# Shaping a minibinder against a Bacillaceae replication-relaxation protein

The starting design was a helical minibinder of 89 residues, with its first and fourth helices resting against strands and loops of the target. That target was a replication-relaxation protein from Bacillaceae, possibly just one domain of it.

Target sequence: MKATLAKKQRHESILLSLKKLGYLSRSQIQRLHRLKSDRNANRVLAGMGEYLSSARLGEKIYYLNAAGREQVGCDHPLKRSGQIEHCVMRNDVYIARGCPTTWQAEVKLMVPGEVSVIADALYSMGGVYHIIEVDNTQKMAANRAKMGRYRTLIALGVFEKPPKFIWLTTTEYRRRQLAKLCENLNAYIYTVSDIK

Starting binder: QNYSKKDYEDTAEVFLAIFYSMDDDDKKWLKEFLKKLDNGELSEEEQKEYIEELKKRANTEGAKIVMKFMPAKFIAKALLILYERLKKQ

Folding the sequences together gives this model.
Amino acid sequence: MKATLAKKQRHESILLSLKKLGYLSRSQIQRLHRLKSDRNANRVLAGMGEYLSSARLGEKIYYLNAAGREQVGCDHPLKRSGQIEHCVMRNDVYIARGCPTTWQAEVKLMVPGEVSVIADALYSMGGVYHIIEVDNTQKMAANRAKMGRYRTLIALGVFEKPPKFIWLTTTEYRRRQLAKLCENLNAYIYTVSDIK
Amino acid sequence: QNYSKKDYEDTAEVFLAIFYSMDDDDKKWLKEFLKKLDNGELSEEEQKEYIEELKKRANTEGAKIVMKFMPAKFIAKALLILYERLKKQ
Repeated sequence: MKATLAKKQRHESILLSLKKLGYLSRSQIQRLHRLKSDRNANRVLAGMGEYLSSARLGEKIYYLNAAGREQVGCDHPLKRSGQIEHCVMRNDVYIARGCPTTWQAEVKLMVPGEVSVIADALYSMGGVYHIIEVDNTQKMAANRAKMGRYRTLIALGVFEKPPKFIWLTTTEYRRRQLAKLCENLNAYIYTVSDIK
Repeated sequence: QNYSKKDYEDTAEVFLAIFYSMDDDDKKWLKEFLKKLDNGELSEEEQKEYIEELKKRANTEGAKIVMKFMPAKFIAKALLILYERLKKQ
């Protein structure tokens, strides 16, 4: 009875994480839910096949299927598979920043008639917005234009305190390019190697 | 300020995200607000009071920023677009 309840609670917690975060690798679920060994994490997730679908992008990546979405009241089907790697990278930042309770993904920041930008994620700590940007395969010109829109938001006074930018990218070369784009801003640029 | 149709529709999309993120009590409250707004039952002062309450119930930062920087008239018009979209579901 007690072990069965604990198992059901764990499954529900994992499903709720997937509702919030979209796509999670086995290692991300393992860290989020303290599933001990790789073997145990794989065993737990295999037992949840009624609710989960998966794809392989190096590591096995899990997401809710229709039954899983119904189980946790998730109205929104997942976006295209082409966004899986970006979502997984974004979730690495979520975990690395300590799973902030104010975390929101895909946040449109705008002053109508002036400027808009979609932040990959955003959270607030101590009244300071932490703006998350993931750079996987984007053109650097697109990243430059995005930072220009953020500079316009700052100049318009959208943020009471200067925001902190957290960029996650793939290579040292791209990190250096992003550092130039973020000149004179409060920005931290990491590679995937930095946060593993 | 003369806002475009796209400005209102984009703002309505931001407010749609609020609606889907709300719990059942907040959704009920918002639907009642939108209904009264659409029916012309709210004075300008009452509209401002409801918009201030919406700011408290909103759980997306994008919506909070829009409501901070835009006049109540703009917000109300965008909310009417939201209501029309919700009625189609």

All structures here were modelled, and every effect on binding was predicted by scoring them rather than measured.

On binder helix 1, Asp7 met the target's Pro112–Gly113 loop, Asp10 formed a salt bridge with target Lys108, and Val14 lay against target Lys108 and Met110. On helix 4, Glu61 hydrogen-bonded to target Gln104 and Tyr129, while Ile65 and Phe69 covered target Val158. The binder's Val66, Met70 and Phe74 gathered around target Pro112.

Each mutant was made from the best design so far, called the parent, and all swaps were in the binder.

## Around the target's Pro112 and Gln104

The first mutant combined Asp7→Glu in helix 1 with Phe74→Ile in helix 5, and was inferior by the score. Both original residues had touched target Pro112, and Asp7 had also hydrogen-bonded to the backbone of Gly113. A longer acid or a missing ring might have spoiled that fit, but the mutant could not be placed reliably, and neither swap could be singled out.

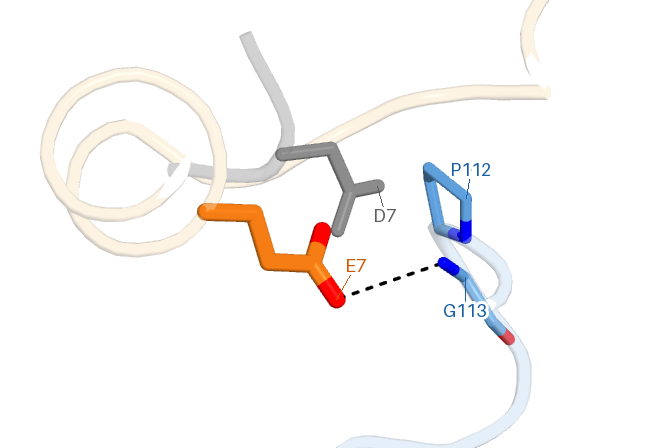
Asp7→Glu beside target Pro112 and Gly113, with the old side chain gray, the new one orange and target residues blue. In every panel, a dashed line is a polar contact in that particular model; the text follows the consensus of the predictions, so the two can differ.

Ala17→Gln in helix 1, together with Thr60→His in the loop before helix 4, proved superior and became the parent. Threonine had only grazed target Gln104, whereas the broader histidine ring packed against it. Position 17 made no consistent contact before or after. The added packing was a plausible explanation, although the swaps were not tested separately.

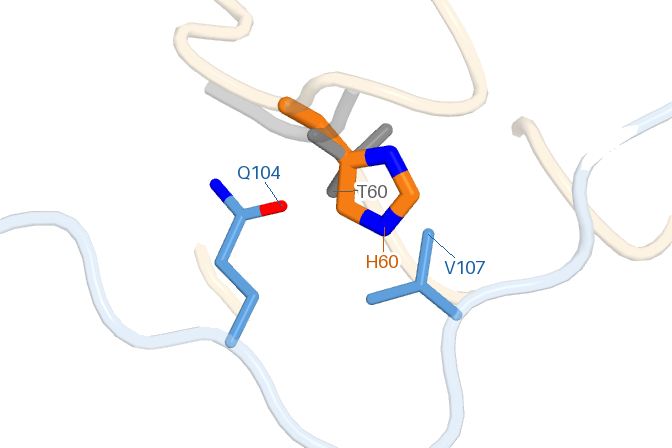
Thr60→His with target Gln104 and Val107.

Pairing Thr11→Glu in helix 1 with His60→Arg gave a far inferior mutant. In the parent, Thr11 had rested on target Met110 and His60 on target Gln104. The mutant's position was uncertain, so a charge beside the greasy methionine and the loss of the histidine ring both remained possible causes.

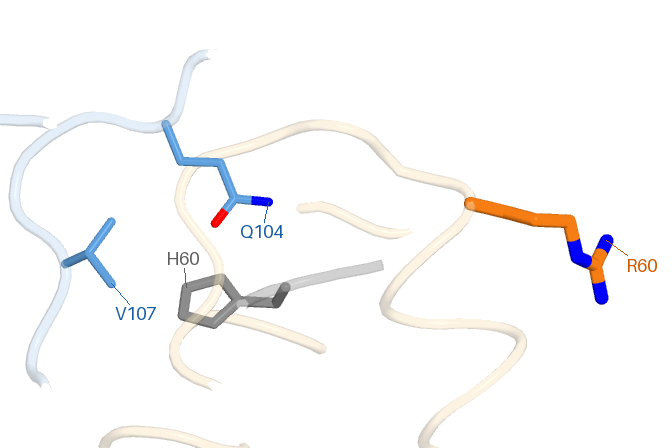
His60→Arg laid onto the parent's pose, with target Gln104 and Val107.

## Along helix 1 and across to helix 4

Tyr20→Lys scored about level with the parent and was not kept. Tyrosine had leaned on target His76 from helix 1, and lysine did too, suggesting that this contact did not require an aromatic ring.

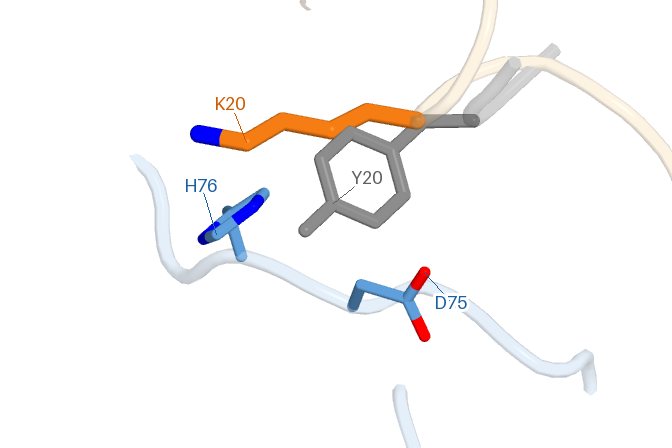
Tyr20→Lys near target Asp75 and His76.

Near the other end of that helix, Asp7→Phe was far inferior by the score. Aspartate had fitted against target Pro112 and accepted a hydrogen bond from the Gly113 backbone. A phenyl ring is bulkier and cannot make that bond, a likely reason for the drop, though the mutant yielded no dependable model of the complex.

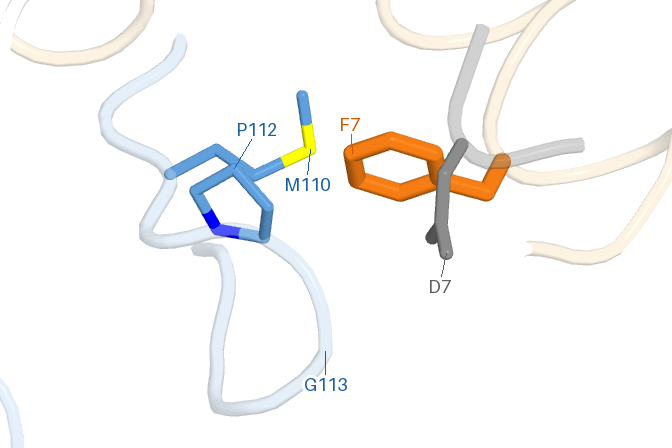
Asp7→Phe with target Met110, Pro112 and Gly113.

In helix 4, Gly62→Lys plus Val66→Leu came out far inferior. Gly62 had skimmed the target strand from Val107 to Leu109, and Val66 had touched target Met110. Both swaps added bulk where the helix ran close to the strand, so crowding was plausible, but no trustworthy arrangement emerged to confirm it.

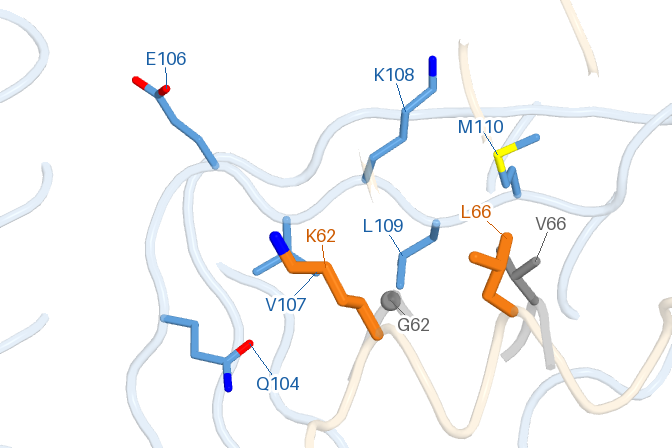
Gly62→Lys and Val66→Leu opposite target Gln104 and the stretch from Glu106 to Met110.

Tyr20→Gln left the score essentially unchanged, and the parent kept its tyrosine. Glutamine gave up the packing on target His76 without finding another steady partner, which suggested that this contact contributed little.

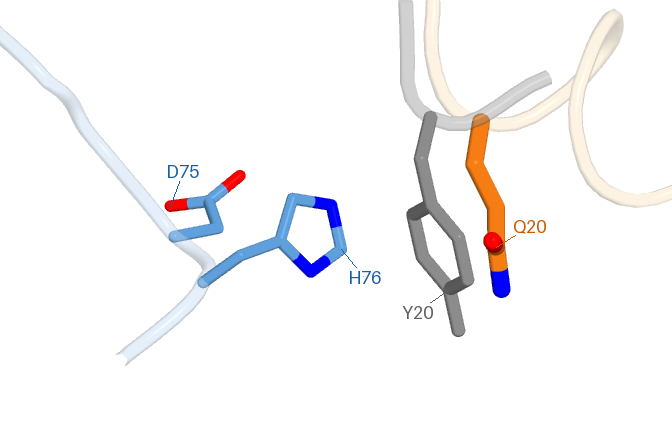
Tyr20→Gln near target Asp75 and His76.

## The binder's loop and the target's Met110

Ala58→Ser, in the loop before helix 4, was superior by the score and was carried forward. Neither residue held a contact with the target, although binder Val66 regained its packing on target Pro112. Serine may have influenced the loop's shape, but the local contacts did not explain the gain.

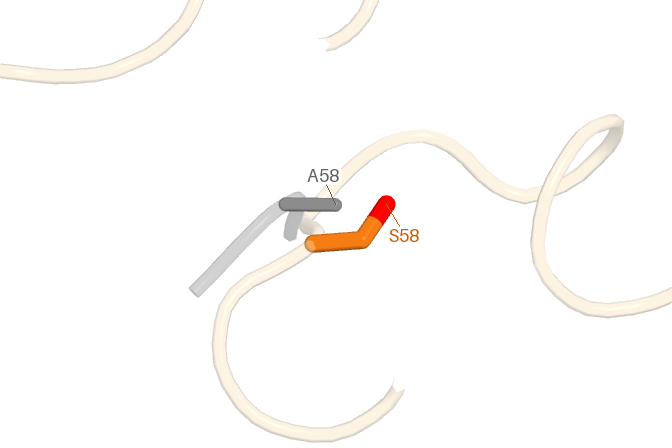
Ala58→Ser, with no target residue close enough to be drawn.

With Thr11→Gly, the mutant was far superior and took over as parent. Threonine had packed on target Met110, which glycine only brushed. Elsewhere, binder Asp10 gained a hydrogen bond to target Ser116, and binder Glu13 gained packing and a salt bridge with target Lys108. In exchange, Glu61 lost touch with target Leu122, and Val66 with target Met110 and Pro112.

Glycine usually costs a helix some stability. Here, removing the side chain may have let helix 1 settle into a position that better suited its polar residues.

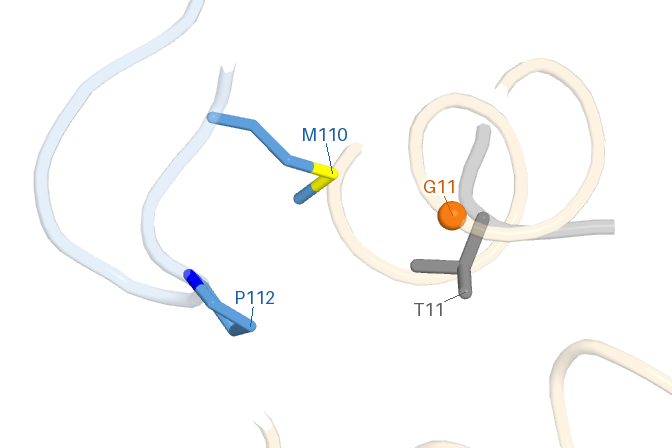
Thr11→Gly beside target Met110 and Pro112.

## The target's Val158 patch and Lys108 strand

Phe69→Lys in helix 4 roughly tied with the parent and was not adopted. Lysine preserved the ring's contacts with target Val111 and Val158, touched Gly157 and hydrogen-bonded to the backbone of Leu156. Its long carbon chain apparently stood in for the ring, but the extra contacts brought no clear advantage.

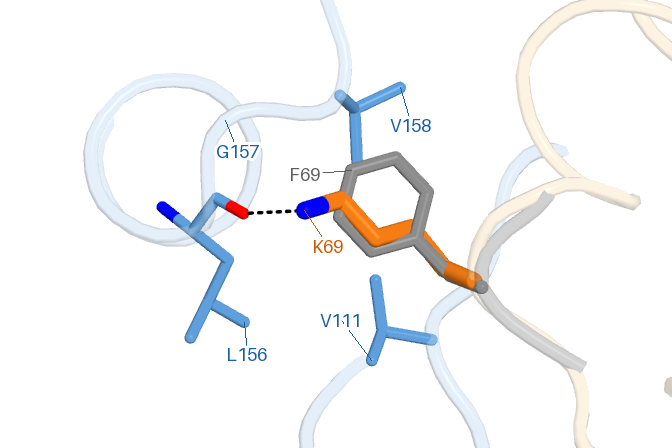
Phe69→Lys among target Val111, Leu156, Gly157 and Val158.

By the score, Asp10→Leu was inferior. Leucine still packed on target Lys108 and Met110, but could form neither the salt bridge to Lys108 nor the hydrogen bond to Ser116. Binder Asp7 also lost its bond to target Gly113, and binder Glu13 its salt bridge. These losses seemed to outweigh relief from a close approach of like charges between binder Lys6 and target Lys108.

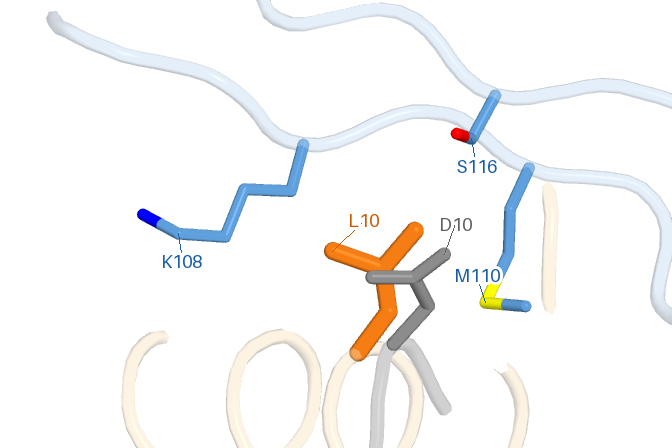
Asp10→Leu with target Lys108, Met110 and Ser116.

The helix 4 pair Ile65→Leu and Val66→Ser made a superior mutant, the next parent. Leucine kept isoleucine's contacts with target Tyr129, Val158 and Phe159, and added target Leu109, which Val66 had been touching. Serine packed on target Met110 and hydrogen-bonded to its backbone. Nearby, the backbone of binder Gly62 gained a bond to target Gln104, while binder Glu61 lost packing on target Thr102, Ser124 and Tyr129.

The swaps may have divided the work, with leucine covering the hydrophobic patch and serine satisfying a polar backbone group, but neither could be credited alone.

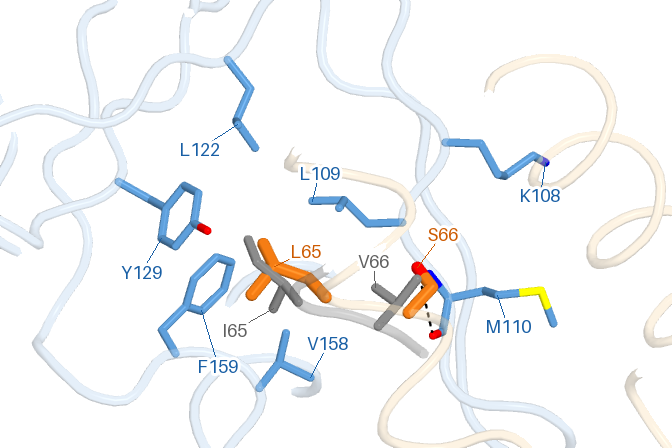
Ile65→Leu and Val66→Ser with target residues including Leu109, Met110, Tyr129, Val158 and Phe159.

## Polar contacts from target Gln104 to Ser116

Gln17→Tyr combined with Glu61→Leu was inferior to the parent. By this stage, Gln17 packed on target Val107 and Lys108 and hydrogen-bonded to the backbone of Glu106 and Lys108. Tyrosine retained only the Lys108 packing. Leu61 kept the backbone bond to target Gln104, but traded the hydrogen bond to Tyr129 for packing on target Gln104, Leu122, Tyr123 and Tyr129.

Binder Lys68 gained a bond to the backbone of target Val158, while His60 lost contact with target Val107 and Gly62 lost its bond to target Gln104. The new contacts apparently did not repay the lost hydrogen bonds, though either swap could have been responsible.

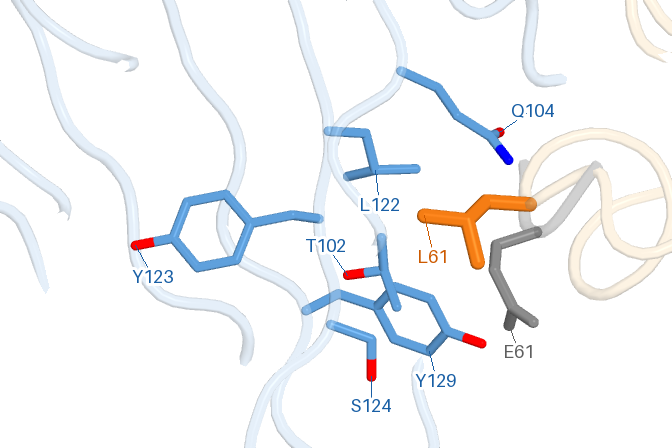
Glu61→Leu with target Thr102, Gln104, Leu122, Tyr123, Ser124 and Tyr129.

Asp10→Pro scored as inferior. Proline still touched target Lys108 but gave up the salt bridge, the Ser116 hydrogen bond and the Met110 packing. Binder Val14 also came away from Met110, and Gly62 lost its bond to target Gln104. Proline may have distorted the helix, but the earlier leucine result suggested that losing the acid was costly in itself.

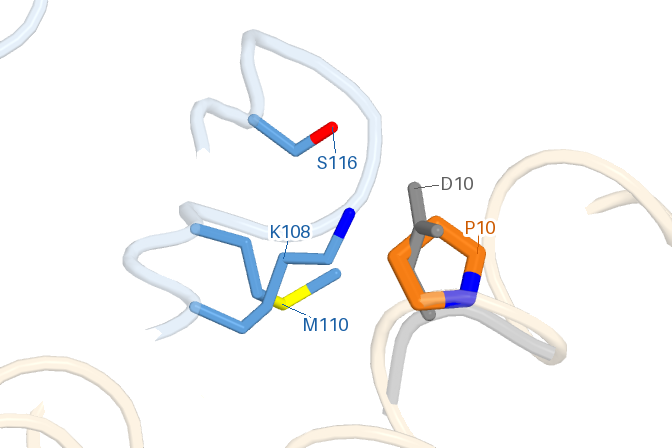
Asp10→Pro with target Lys108, Met110 and Ser116.

The loop swap Asn59→Asp was on a par with the parent, which stayed in place. Both residues made only glancing contact with target Gln104, so the new charge probably had little to act on.

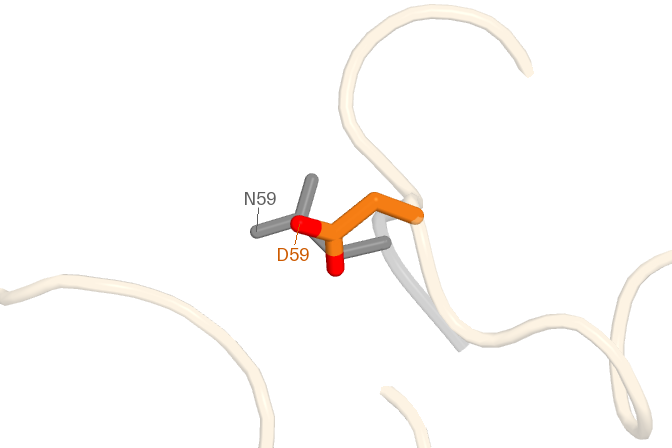
Asn59→Asp, with no target residue near enough to be drawn.

## The interface as a whole

The best design carried Thr11→Gly, Ala17→Gln, Ala58→Ser, Thr60→His, Ile65→Leu and Val66→Ser. It was far superior to the start by the score, and its interface was predicted with confidence.

Final binder: QNYSKKDYEDGAEVFLQIFYSMDDDDKKWLKEFLKKLDNGELSEEEQKEYIEELKKRSNHEGAKLSMKFMPAKFIAKALLILYERLKKQ

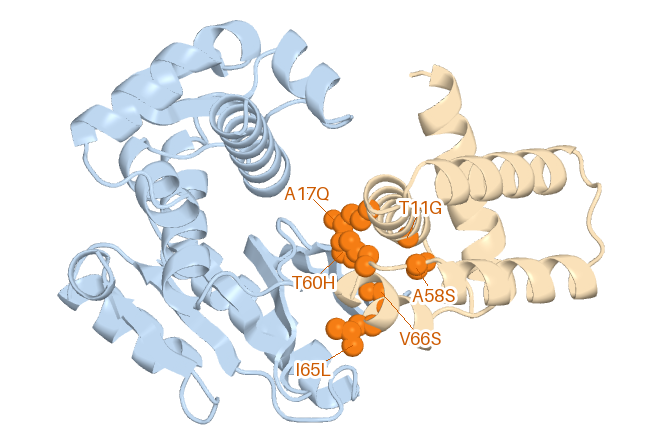
The final complex, with the target pale blue, the binder pale orange and side chains that differ from the start as orange spheres.

The predictions favored a binder that met the target's Lys108 strand and neighboring loop with well-placed polar groups. On helix 1, that meant aspartate at 7 for the backbone of target Gly113, acids at 10 and 13 for Lys108, glutamine at 17 for the Glu106 and Lys108 backbone, and glycine at 11 beside Met110.

In the loop and helix 4, they favored serine at 58 and, on evidence from paired swaps, histidine at 60 against target Gln104, glutamate at 61 for Tyr129, glycine at 62 and a small hydrogen-bonding residue at 66. Hydrophobic cover came from binder Val14 on target Met110, Leu65 on the patch around target Val158, and Met70 and Phe74 on target Pro112.

Binder positions 20, 59 and 69 tolerated the swaps tried. The predictions argued against an aromatic ring at 7 or removing the acid at 10. More tentatively, they also discouraged adding bulk at 11, 62 and 66, or trading the hydrogen bonds at 17 and 61 for packing.